A glutamate stood out on the target's helical face, beside a hydrophobic patch of leucine, valine and methionine, where both helices of the starting binder reached it. The target was a dihydroneopterin aldolase/epimerase domain-containing protein from Fastidiosibacteraceae, and the binder a 66-residue minibinder.

Target sequence: MYKLKLTEVILDVYLGVYDFEQEQLQQVKLDLIISYHKAPVGCVSDDLNETICYASINELLLKTARQKRYQLIEHLAQSLLDVLKEMLEAYKVDIYLELHKKPPLDNVALASFCVEYVCAR

Starting binder: DLMSILIYYVLALNMLRQEKAETEHRIATGASGENLPEDQALVIRLEERIVELRAIFAEIKRAMAQ

Modelled complex:
């Protein structure tokens, strides 16, 4: 089992149900694990052209976060999962991601939402 | 390059799917009101666009696999 991890990816996003949250970007941190069901070609050939690299994954995440305004963290998480599933369809991967934000609650340090996709077989 | 084009189509496809889902929700909840015929036509048009983009996306994925 081969895994690619992107840790503490910073997304600038409009997120939340309050007006002030929709008027100001906030940083949401993303932890991503992509689990390959079979060895990526780069493990054998050292050929960047034969795989989707972490730079392209990062670009997709950043653009998805800025593509619209989000009210619910779960909708942001599902949107990120959906675009990753589409991009990685050919590679037979499992995808796990967590989003972390500072909620507008003084007594809570972080609110987190976790989502997973398990590819059949 | 092909990766940038792929990212563009993935994002476009995601936006169309979200717009279709929002329109379907307006229809299902009655929020369309007098705009019901327009929302019904929009769902059909969005589905047609999604089918077109998926075909292009499949071509891009095939080109990347070669």
């Amino acid at each position: 089992m081969y895994k690619l991890k992107l840790t503490e990816v910073i997304l600038d996003v409009y997120l939340g149900v309050y007006d002030f949250e929709q008027e100001q970007l906030q940083q949401v941190k993303l932890d991503l694990i992509i689990s390959y069901h079979k060895a990526p070609v780069g493990c054998v050939s050292d050929d960047l052209n034969e795989t989707i690299c972490y730079a392209s994954i990062n670009e997709l995440l950043l653009k998805t976060a800025r593509q619209k305004r989000y009210q619910l963290i779960e909708h942001l998480a599902q949107s990120l999962l959906d675009v990753l599933k589409e991009m990685l369809e050919a590679y037979k991967v499992d995808i796990y991601l967590e989003l972390h934000k500072k909620p507008p609650l003084d007594n809570v340090a972080l609110a987190s939402f976790c989502v997973e996709y398990v590819c059949a077989r | 390059d092909l990766m940038s084009i792929l990212i563009y189509y993935v994002l476009a496809l995601n936006m169309l799917r979200q717009e279709k889902a929002e329109t379907e929700h307006r229809i299902a909840t009655g929020a369309s009101g007098e705009n019901l015929p327009e929302d019904q036509a929009l769902v059909i048009r969005l589905e047609e666009r999604i089918v077109e983009l998926r075909a292009i996306f499949a071509e891009i994925k095939r080109a990347m696999a070669q």

Structures and outcomes alike were computed, with a prediction rather than an assay deciding how each variant ranked.

At the start, the binder's first helix laid Ile7, Val10 and Leu11 across the target's Leu60, Val83 and Met87. Further along, its Gln18 and Glu22 met a polar edge around target Lys68. The glutamate, target Glu86, formed salt bridges with binder Arg17 and with Arg54 and Lys61 of the second helix. Every mutation below was in the binder, and each variant was compared with its parent sequence, the best design up to that point.

## Variant 1: Tyr8→Glu + Leu13→His

Both mutations lay in the first helix, where Tyr8 had no consistent partner and Leu13 rested against target Glu86. Due to the pair, the predicted interaction was greatly reinforced, and this variant became the parent sequence.

Glu8 formed a salt bridge with target Lys63, while His13 kept the packing on Glu86 and added a hydrogen bond to it. Binder Gln18 gained a hydrogen bond to target His75, though Arg54 lost its bridge to Glu86. Giving charged target residues polar partners probably helped, but neither mutation could be credited alone.

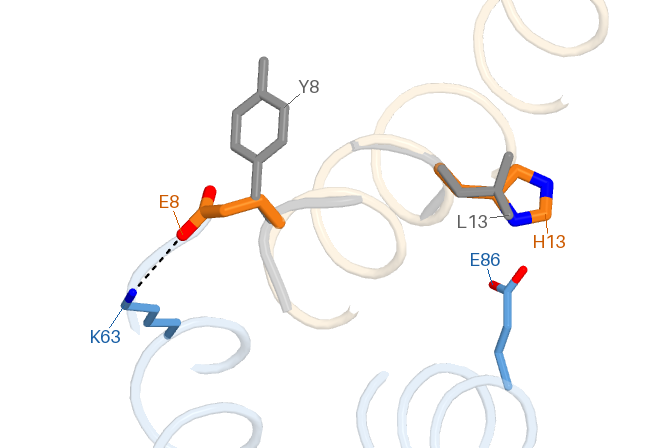
Tyr8→Glu + Leu13→His beside target Lys63 and Glu86, with old side chains in gray, new ones in orange and target residues in blue. These views use one predicted model apiece and draw its polar contacts as dashes; the text follows the consensus of the predictions, so the two can differ.

## Variant 2: Leu6→Tyr + Gln18→Asn

Leu6 lay against target Met87, and Gln18 hydrogen-bonded to target Lys68, His75 and Ser79. Once both mutations were made, the modelled interaction was severely undermined.

The binder could not be placed reliably, leaving no new contacts to read. The shorter asparagine may have fallen short of some partners, or the tyrosine may have crowded the patch.

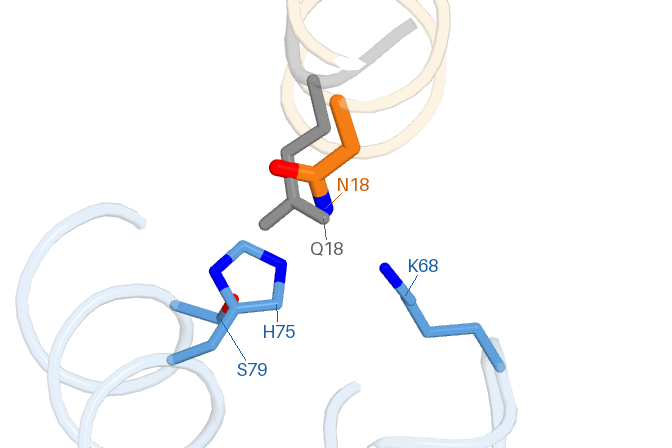
Gln18→Asn with target Lys68, His75 and Ser79.

## Variant 3: Leu11→Asp + Met15→Ile

Leu11 nestled among target Leu60, Lys63, Thr64 and Gln67, with a backbone hydrogen bond to Gln67, which Met15 also touched. With these mutations in place, the target was predicted to be engaged less well than by the parent sequence.

The binder adopted a different pose, in which Asp11 only grazed target Lys68 and Ile15 had no lasting contact. The cost of burying a carboxylate in the leucine's place was a likely cause, although the isoleucine may have contributed.

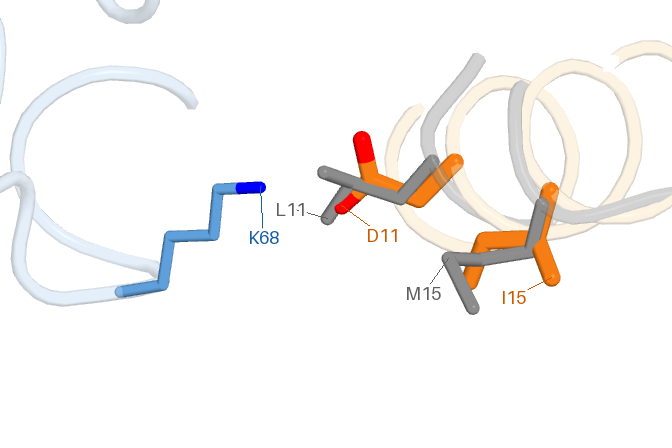
Leu11→Asp + Met15→Ile near target Lys68, with the old binder laid onto the new pose.

## Variant 4: Asn14→Asp + Arg17→Glu

Asn14 hydrogen-bonded to target Gln67 and touched Val83, while Arg17, in this parent sequence, paired with target Asp82. Incorporating the two acids sharply reduced the expected affinity.

No trustworthy pose emerged. Repulsion was a plausible reason, since both new negative charges would have faced the target's acidic stretch around Asp82 and Glu86.

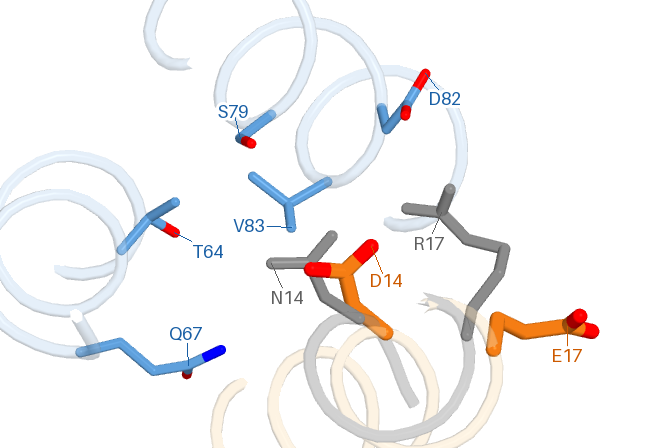
Asn14→Asp + Arg17→Glu with target Thr64, Gln67, Ser79, Asp82 and Val83.

## Variant 5: Asn14→Leu

Here Asn14, which spanned target Gln67 and Val83, was replaced alone. Given the leucine, computed binding stayed about level, and the parent sequence was kept.

Leu14 packed against target Ser79 and Val83, while binder Leu6 lost target Met87 and Gln18 lost its bond to His75. Nonpolar contact apparently made up for the missing hydrogen bonds, suggesting that the amide was dispensable.

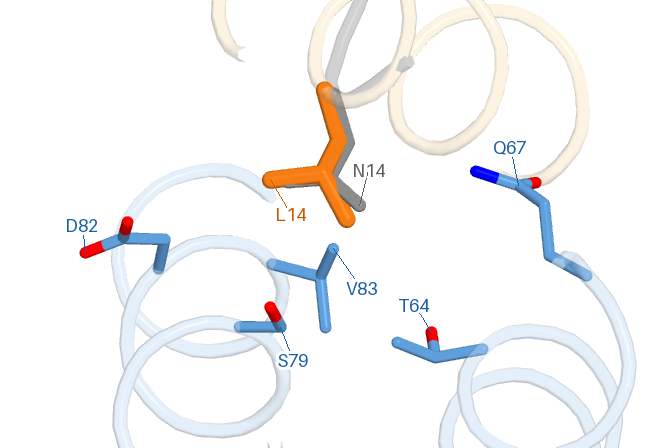
Asn14→Leu with target Thr64, Gln67, Ser79, Asp82 and Val83.

## Variant 6: Met15→Tyr + Arg17→Gly

Met15 leaned on target Gln67, and Arg17 both packed and formed a salt bridge with target Asp82. Owing to these mutations, the predicted interaction was weakened.

Tyr15 still reached Gln67, but Gly17 offered the target nothing, and the contacts from binder Leu6 to Met87 and Asn14 to Gln67 lapsed. The lost bridge and glycine's poor helix propensity could explain the decline, though the tyrosine's share was unknown.

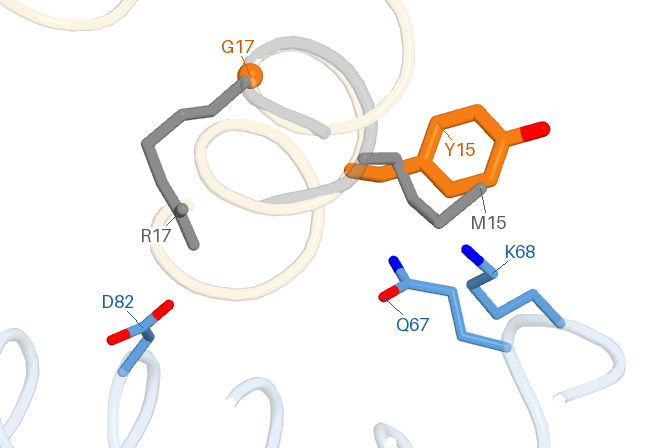
Met15→Tyr + Arg17→Gly with target Gln67, Lys68 and Asp82.

## Variant 7: Leu6→Ala + Glu8→Arg

Leu6 touched target Met87, and Glu8 paired with target Lys63. Once these two were replaced, the modelled interaction was undermined.

Ala6 still contacted Met87, whereas Arg8 found no stable partner. Binder Val10 came away from target Leu60, and hydrogen bonds to target Gln67 and His75 disappeared. A positive charge beside Lys63 was the more obvious suspect, but trimming the leucine may also have mattered.

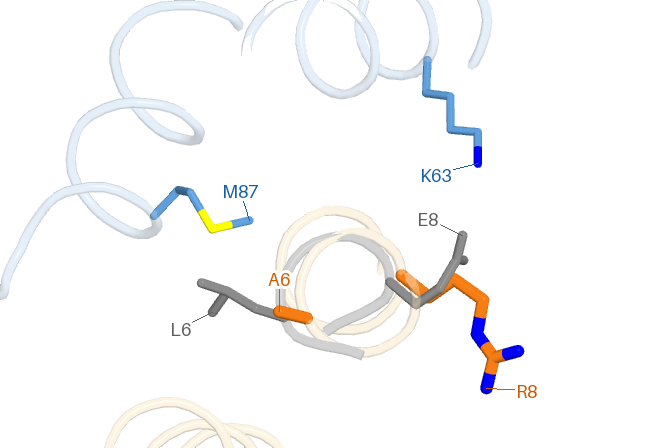
Leu6→Ala + Glu8→Arg with target Lys63 and Met87.

## Variant 8: Glu8→Pro + Glu22→Leu

Each glutamate held a target lysine, Glu8 pairing with Lys63 and Glu22 with Lys68. With proline and leucine in their places, predicted engagement of the target was far poorer.

The complex was too uncertain to interpret. Neither replacement could form a salt bridge, and proline, lacking a backbone amide hydrogen, probably also disturbed the main binding helix.

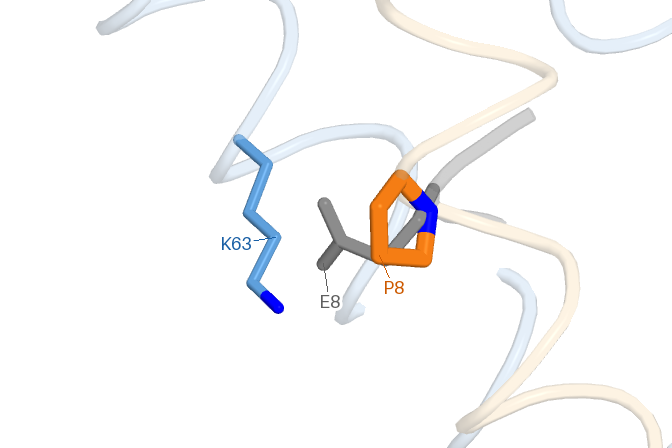
Glu8→Pro near target Lys63, with the variant laid onto the earlier design's pose.

## Variant 9: Leu11→Tyr

Leu11 occupied the space framed by target Leu60, Lys63, Thr64 and Gln67. Incorporating tyrosine there cut the predicted affinity steeply.

With no dependable placement of the binder, contacts could not show why. Most likely the long, rigid ring and its hydroxyl did not fit a space suited to leucine.

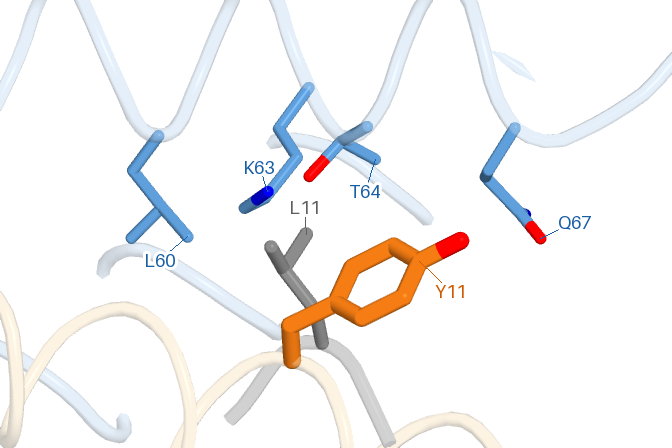
Leu11→Tyr with target Leu60, Lys63, Thr64 and Gln67.

## Variant 10: Leu6→Tyr + Leu11→Ile

Leu6 sat on target Met87, and Leu11 against the target helix from Leu60 to Gln67. Given these mutations, computed binding dropped.

Tyr6 retained Met87, and Ile11 retained Leu60, Lys63 and Gln67, but without Thr64 or the backbone hydrogen bond. Binder Asn14 traded target Gln67 for Asp82 and Glu86, and Met3 left target Ile52. The β-branched isoleucine may have seated the helix differently, although its effect could not be separated from the tyrosine's.

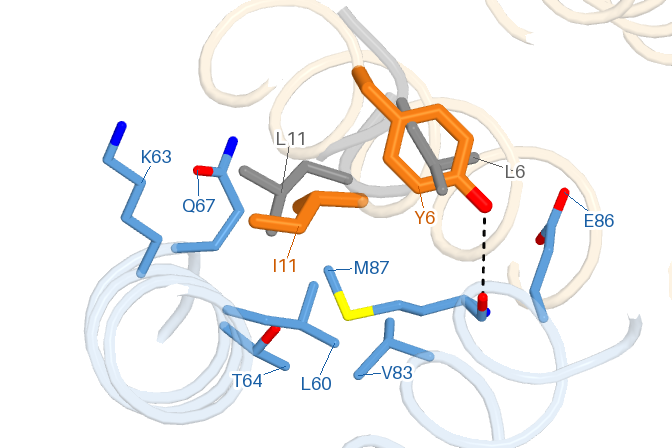
Leu6→Tyr + Leu11→Ile with target residues including Leu60, Lys63, Thr64, Gln67 and Met87.

## Variant 11: Phe57→Leu

Phe57, on the second helix, had touched target Glu86 at the start but made no persistent contact in the parent sequence. Due to the leucine, the predicted interaction was reinforced, and the mutation was carried forward.

Leu57 itself only brushed Glu86, but binder Lys61 gained a salt bridge to that residue and a hydrogen bond to its backbone. Binder Met3, Leu6 and Val10 gave up target Ile52, Met87 and Leu60, respectively. The benefit looked indirect, with the smaller side chain perhaps letting the second helix settle against the glutamate.

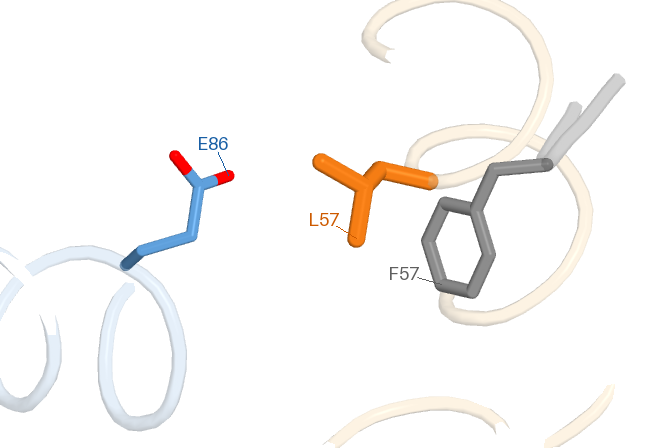
Phe57→Leu with target Glu86.

## Variant 12: Met15→Ser + Arg17→Pro

Met15 now covered target Gln67 and Lys68, and Arg17 bridged to target Asp82. Once serine and proline were introduced, the modelled interaction was badly undermined.

Ser15 scarcely reached Gln67, and Pro17 had no regular partner. Although binder Met3 picked up target Met87, the links from Ile7 to Leu60 and Glu8 to Lys63 were lost, as was Leu11's packing on Gln67. Losses so far along the helix suggested distortion by proline, possibly compounded by the smaller serine.

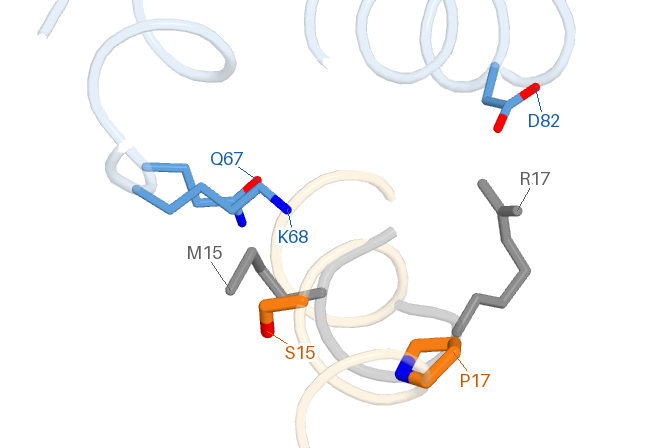
Met15→Ser + Arg17→Pro with target Gln67, Lys68 and Asp82.

## Variant 13: Gln18→Asp

Gln18 hydrogen-bonded to target Lys68, His75 and Ser79, and also lay against the histidine. With aspartate in place, the target was predicted to be engaged about as well as by the parent sequence, which was retained.

Asp18 formed a salt bridge with Lys68 and kept a bond to His75, but not to Ser79, while binder Ile7 lost target Leu60. The charge pairing seemed to compensate for the shorter reach, which the neutral asparagine of variant 2 could not have done.

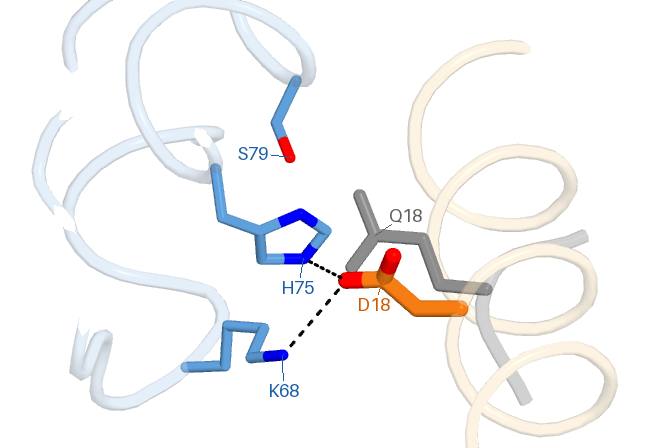
Gln18→Asp with target Lys68, His75 and Ser79.

## Variant 14: Val10→Ile + Met15→Leu

Val10 contacted target Val83 and Glu86, and Met15 contacted target Gln67 and Lys68. Incorporating both mutations boosted the expected affinity, making this the new parent sequence.

Ile10 kept the valine's partners and extended to target Met87, while Leu15 touched only Gln67. Hydrogen bonds from binder Asn14 to Gln67 and Gln18 to His75 were lost. The extra methyl group may have filled the hydrophobic patch better, and leucine has less flexibility to lose than methionine, but either could have supplied the gain.

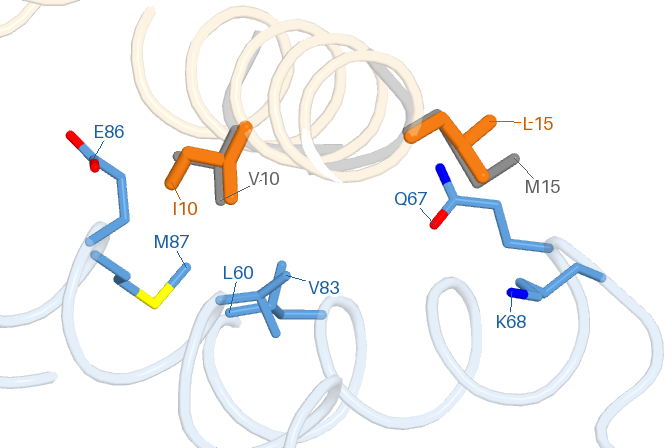
Val10→Ile + Met15→Leu with target Leu60, Gln67, Lys68, Val83, Glu86 and Met87.

## Variant 15: Ile10→Leu

Ile10 lay across target Val83, Glu86 and Met87. Given its isomer, predicted binding dropped.

Leu10 reached target Leu60 at the expense of Val83. Target Glu86 gained a hydrogen bond from binder His13 but lost a salt bridge with Arg54. Since size was unchanged, the position appeared to prefer a β-branched shape.

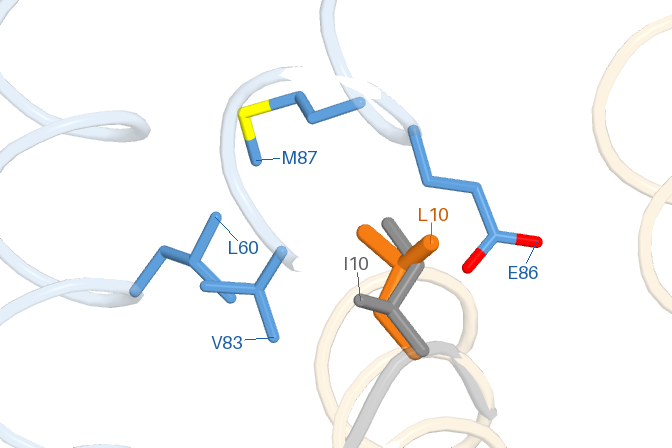
Ile10→Leu with target Leu60, Val83, Glu86 and Met87.

## Variant 16: Gln18→Leu

In this parent sequence, Gln18 hydrogen-bonded to target Lys68 and Ser79 and rested on His75. Because of the leucine, the computed interaction was weakened.

Leu18 made only glancing contact with those residues, and a restored bond from binder Asn14 to target Gln67 did not compensate. Together with the tolerated aspartate, this suggested that the polar edge needed a hydrogen-bonding or charged partner.

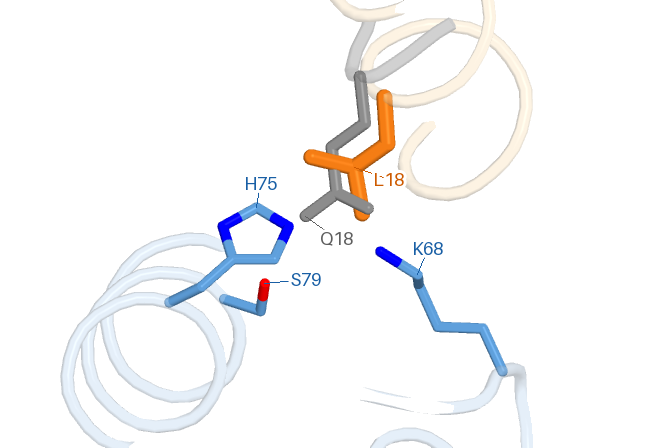
Gln18→Leu with target Lys68, His75 and Ser79.

## Variant 17: Leu11→Asp

Leu11, still seated among target Leu60, Lys63, Thr64 and Gln67, was this time changed to aspartate on its own. Once the mutation was made, the modelled interaction was severely undermined.

The binder shifted, leaving Asp11 just within reach of target Lys68 and taking Ile7 off target Glu59 and Met87. Binder Asp1 paired with Lys63 but also approached the like-charged Glu59. As in variant 3, the helix apparently moved rather than bury the acid.

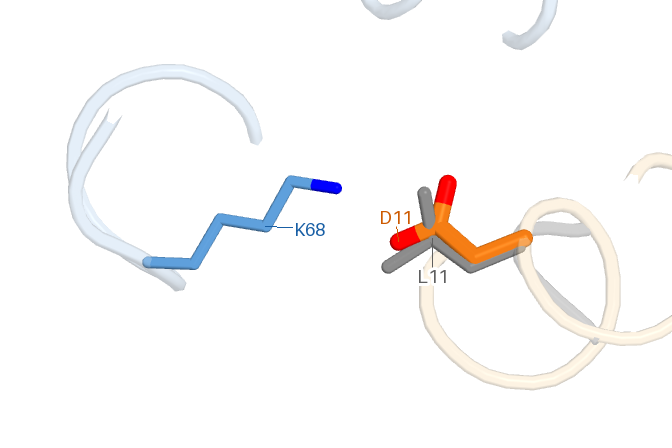
Leu11→Asp near target Lys68, with the old binder laid onto the new pose.

## Variant 18: Glu8→Gln + Ile10→Met

Glu8 bridged to target Lys63 while lying close to the like charge of Glu59, and Ile10 covered target Val83, Glu86 and Met87. With both mutations in place, predicted engagement was far worse than for the parent sequence.

Gln8 hardly touched Lys63, whereas Met10 kept the isoleucine's partners and added target Leu60. Glu86 again exchanged its bridge with binder Arg54 for a bond with His13. Lost salt bridges and a more flexible, unbranched side chain probably outweighed the broader packing, in unknown proportions.

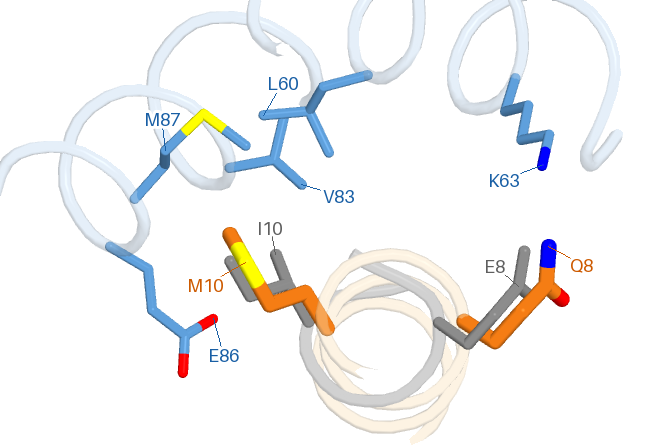
Glu8→Gln + Ile10→Met with target Leu60, Lys63, Val83, Glu86 and Met87.

## Variant 19: His13→Asn + Asn14→His

By now His13 only skimmed target Glu86, and Asn14 touched target Val83. Given the swap, computed binding fell.

Asn13 stayed marginal, while His14 spread over target Ser79, Asp82 and Val83. Binder Arg17 lost its bridge to Asp82, and Gln18 bonded to target His75 instead of Lys68. The ring at position 14 may have displaced these neighbours, though a cost from removing His13 could not be excluded.

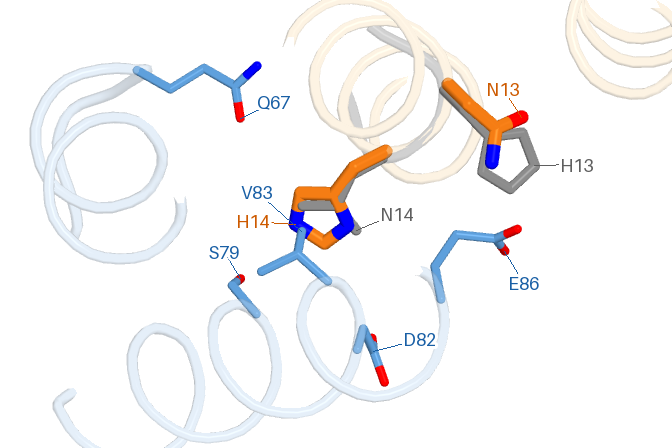
His13→Asn + Asn14→His with target Gln67, Ser79, Asp82, Val83 and Glu86.

## What the predictions favored

The best design overall was variant 14, carrying Tyr8→Glu + Val10→Ile + Leu13→His + Met15→Leu + Phe57→Leu. It ranked far above the start, and its interface was predicted with confidence.

Final binder: DLMSILIEYILAHNLLRQEKAETEHRIATGASGENLPEDQALVIRLEERIVELRAILAEIKRAMAQ

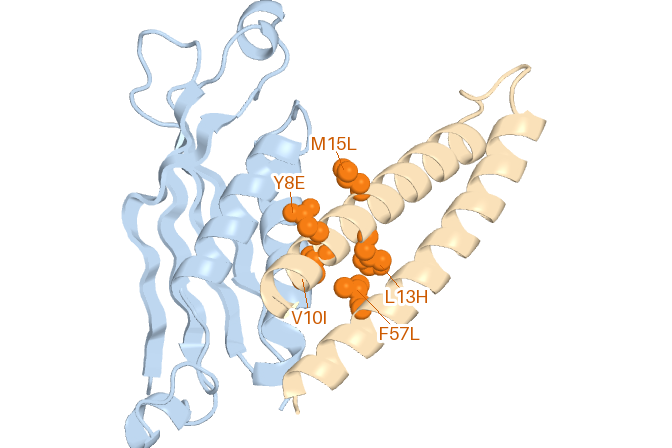
The whole final complex, with the target in pale blue, the binder in pale orange and side chains that differ from the start as orange spheres.

The predictions favored an aliphatic ridge of binder Ile7, Ile10 and Leu11 over target Leu60, Val83 and Met87, with Leu15 alongside on Gln67. Shape appeared to matter as much as hydrophobicity: isoleucine beat leucine at position 10, while every variant that replaced Leu11 ranked lower.

Around that ridge they favored complementary charges, with binder Glu8 and Glu22 facing target Lys63 and Lys68, Arg17 facing target Asp82, and Arg54 and Lys61 facing target Glu86. Binder position 18 did best with glutamine or aspartate, position 14 accepted asparagine or leucine, and position 57 preferred leucine to phenylalanine.

The clearest things to avoid, each seen alone, were aspartate or tyrosine at position 11 and leucine at 10 or 18. Paired mutations also argued, less directly, against proline or glycine in the first helix, acids facing target Asp82, and giving up the negative charge opposite target Lys63.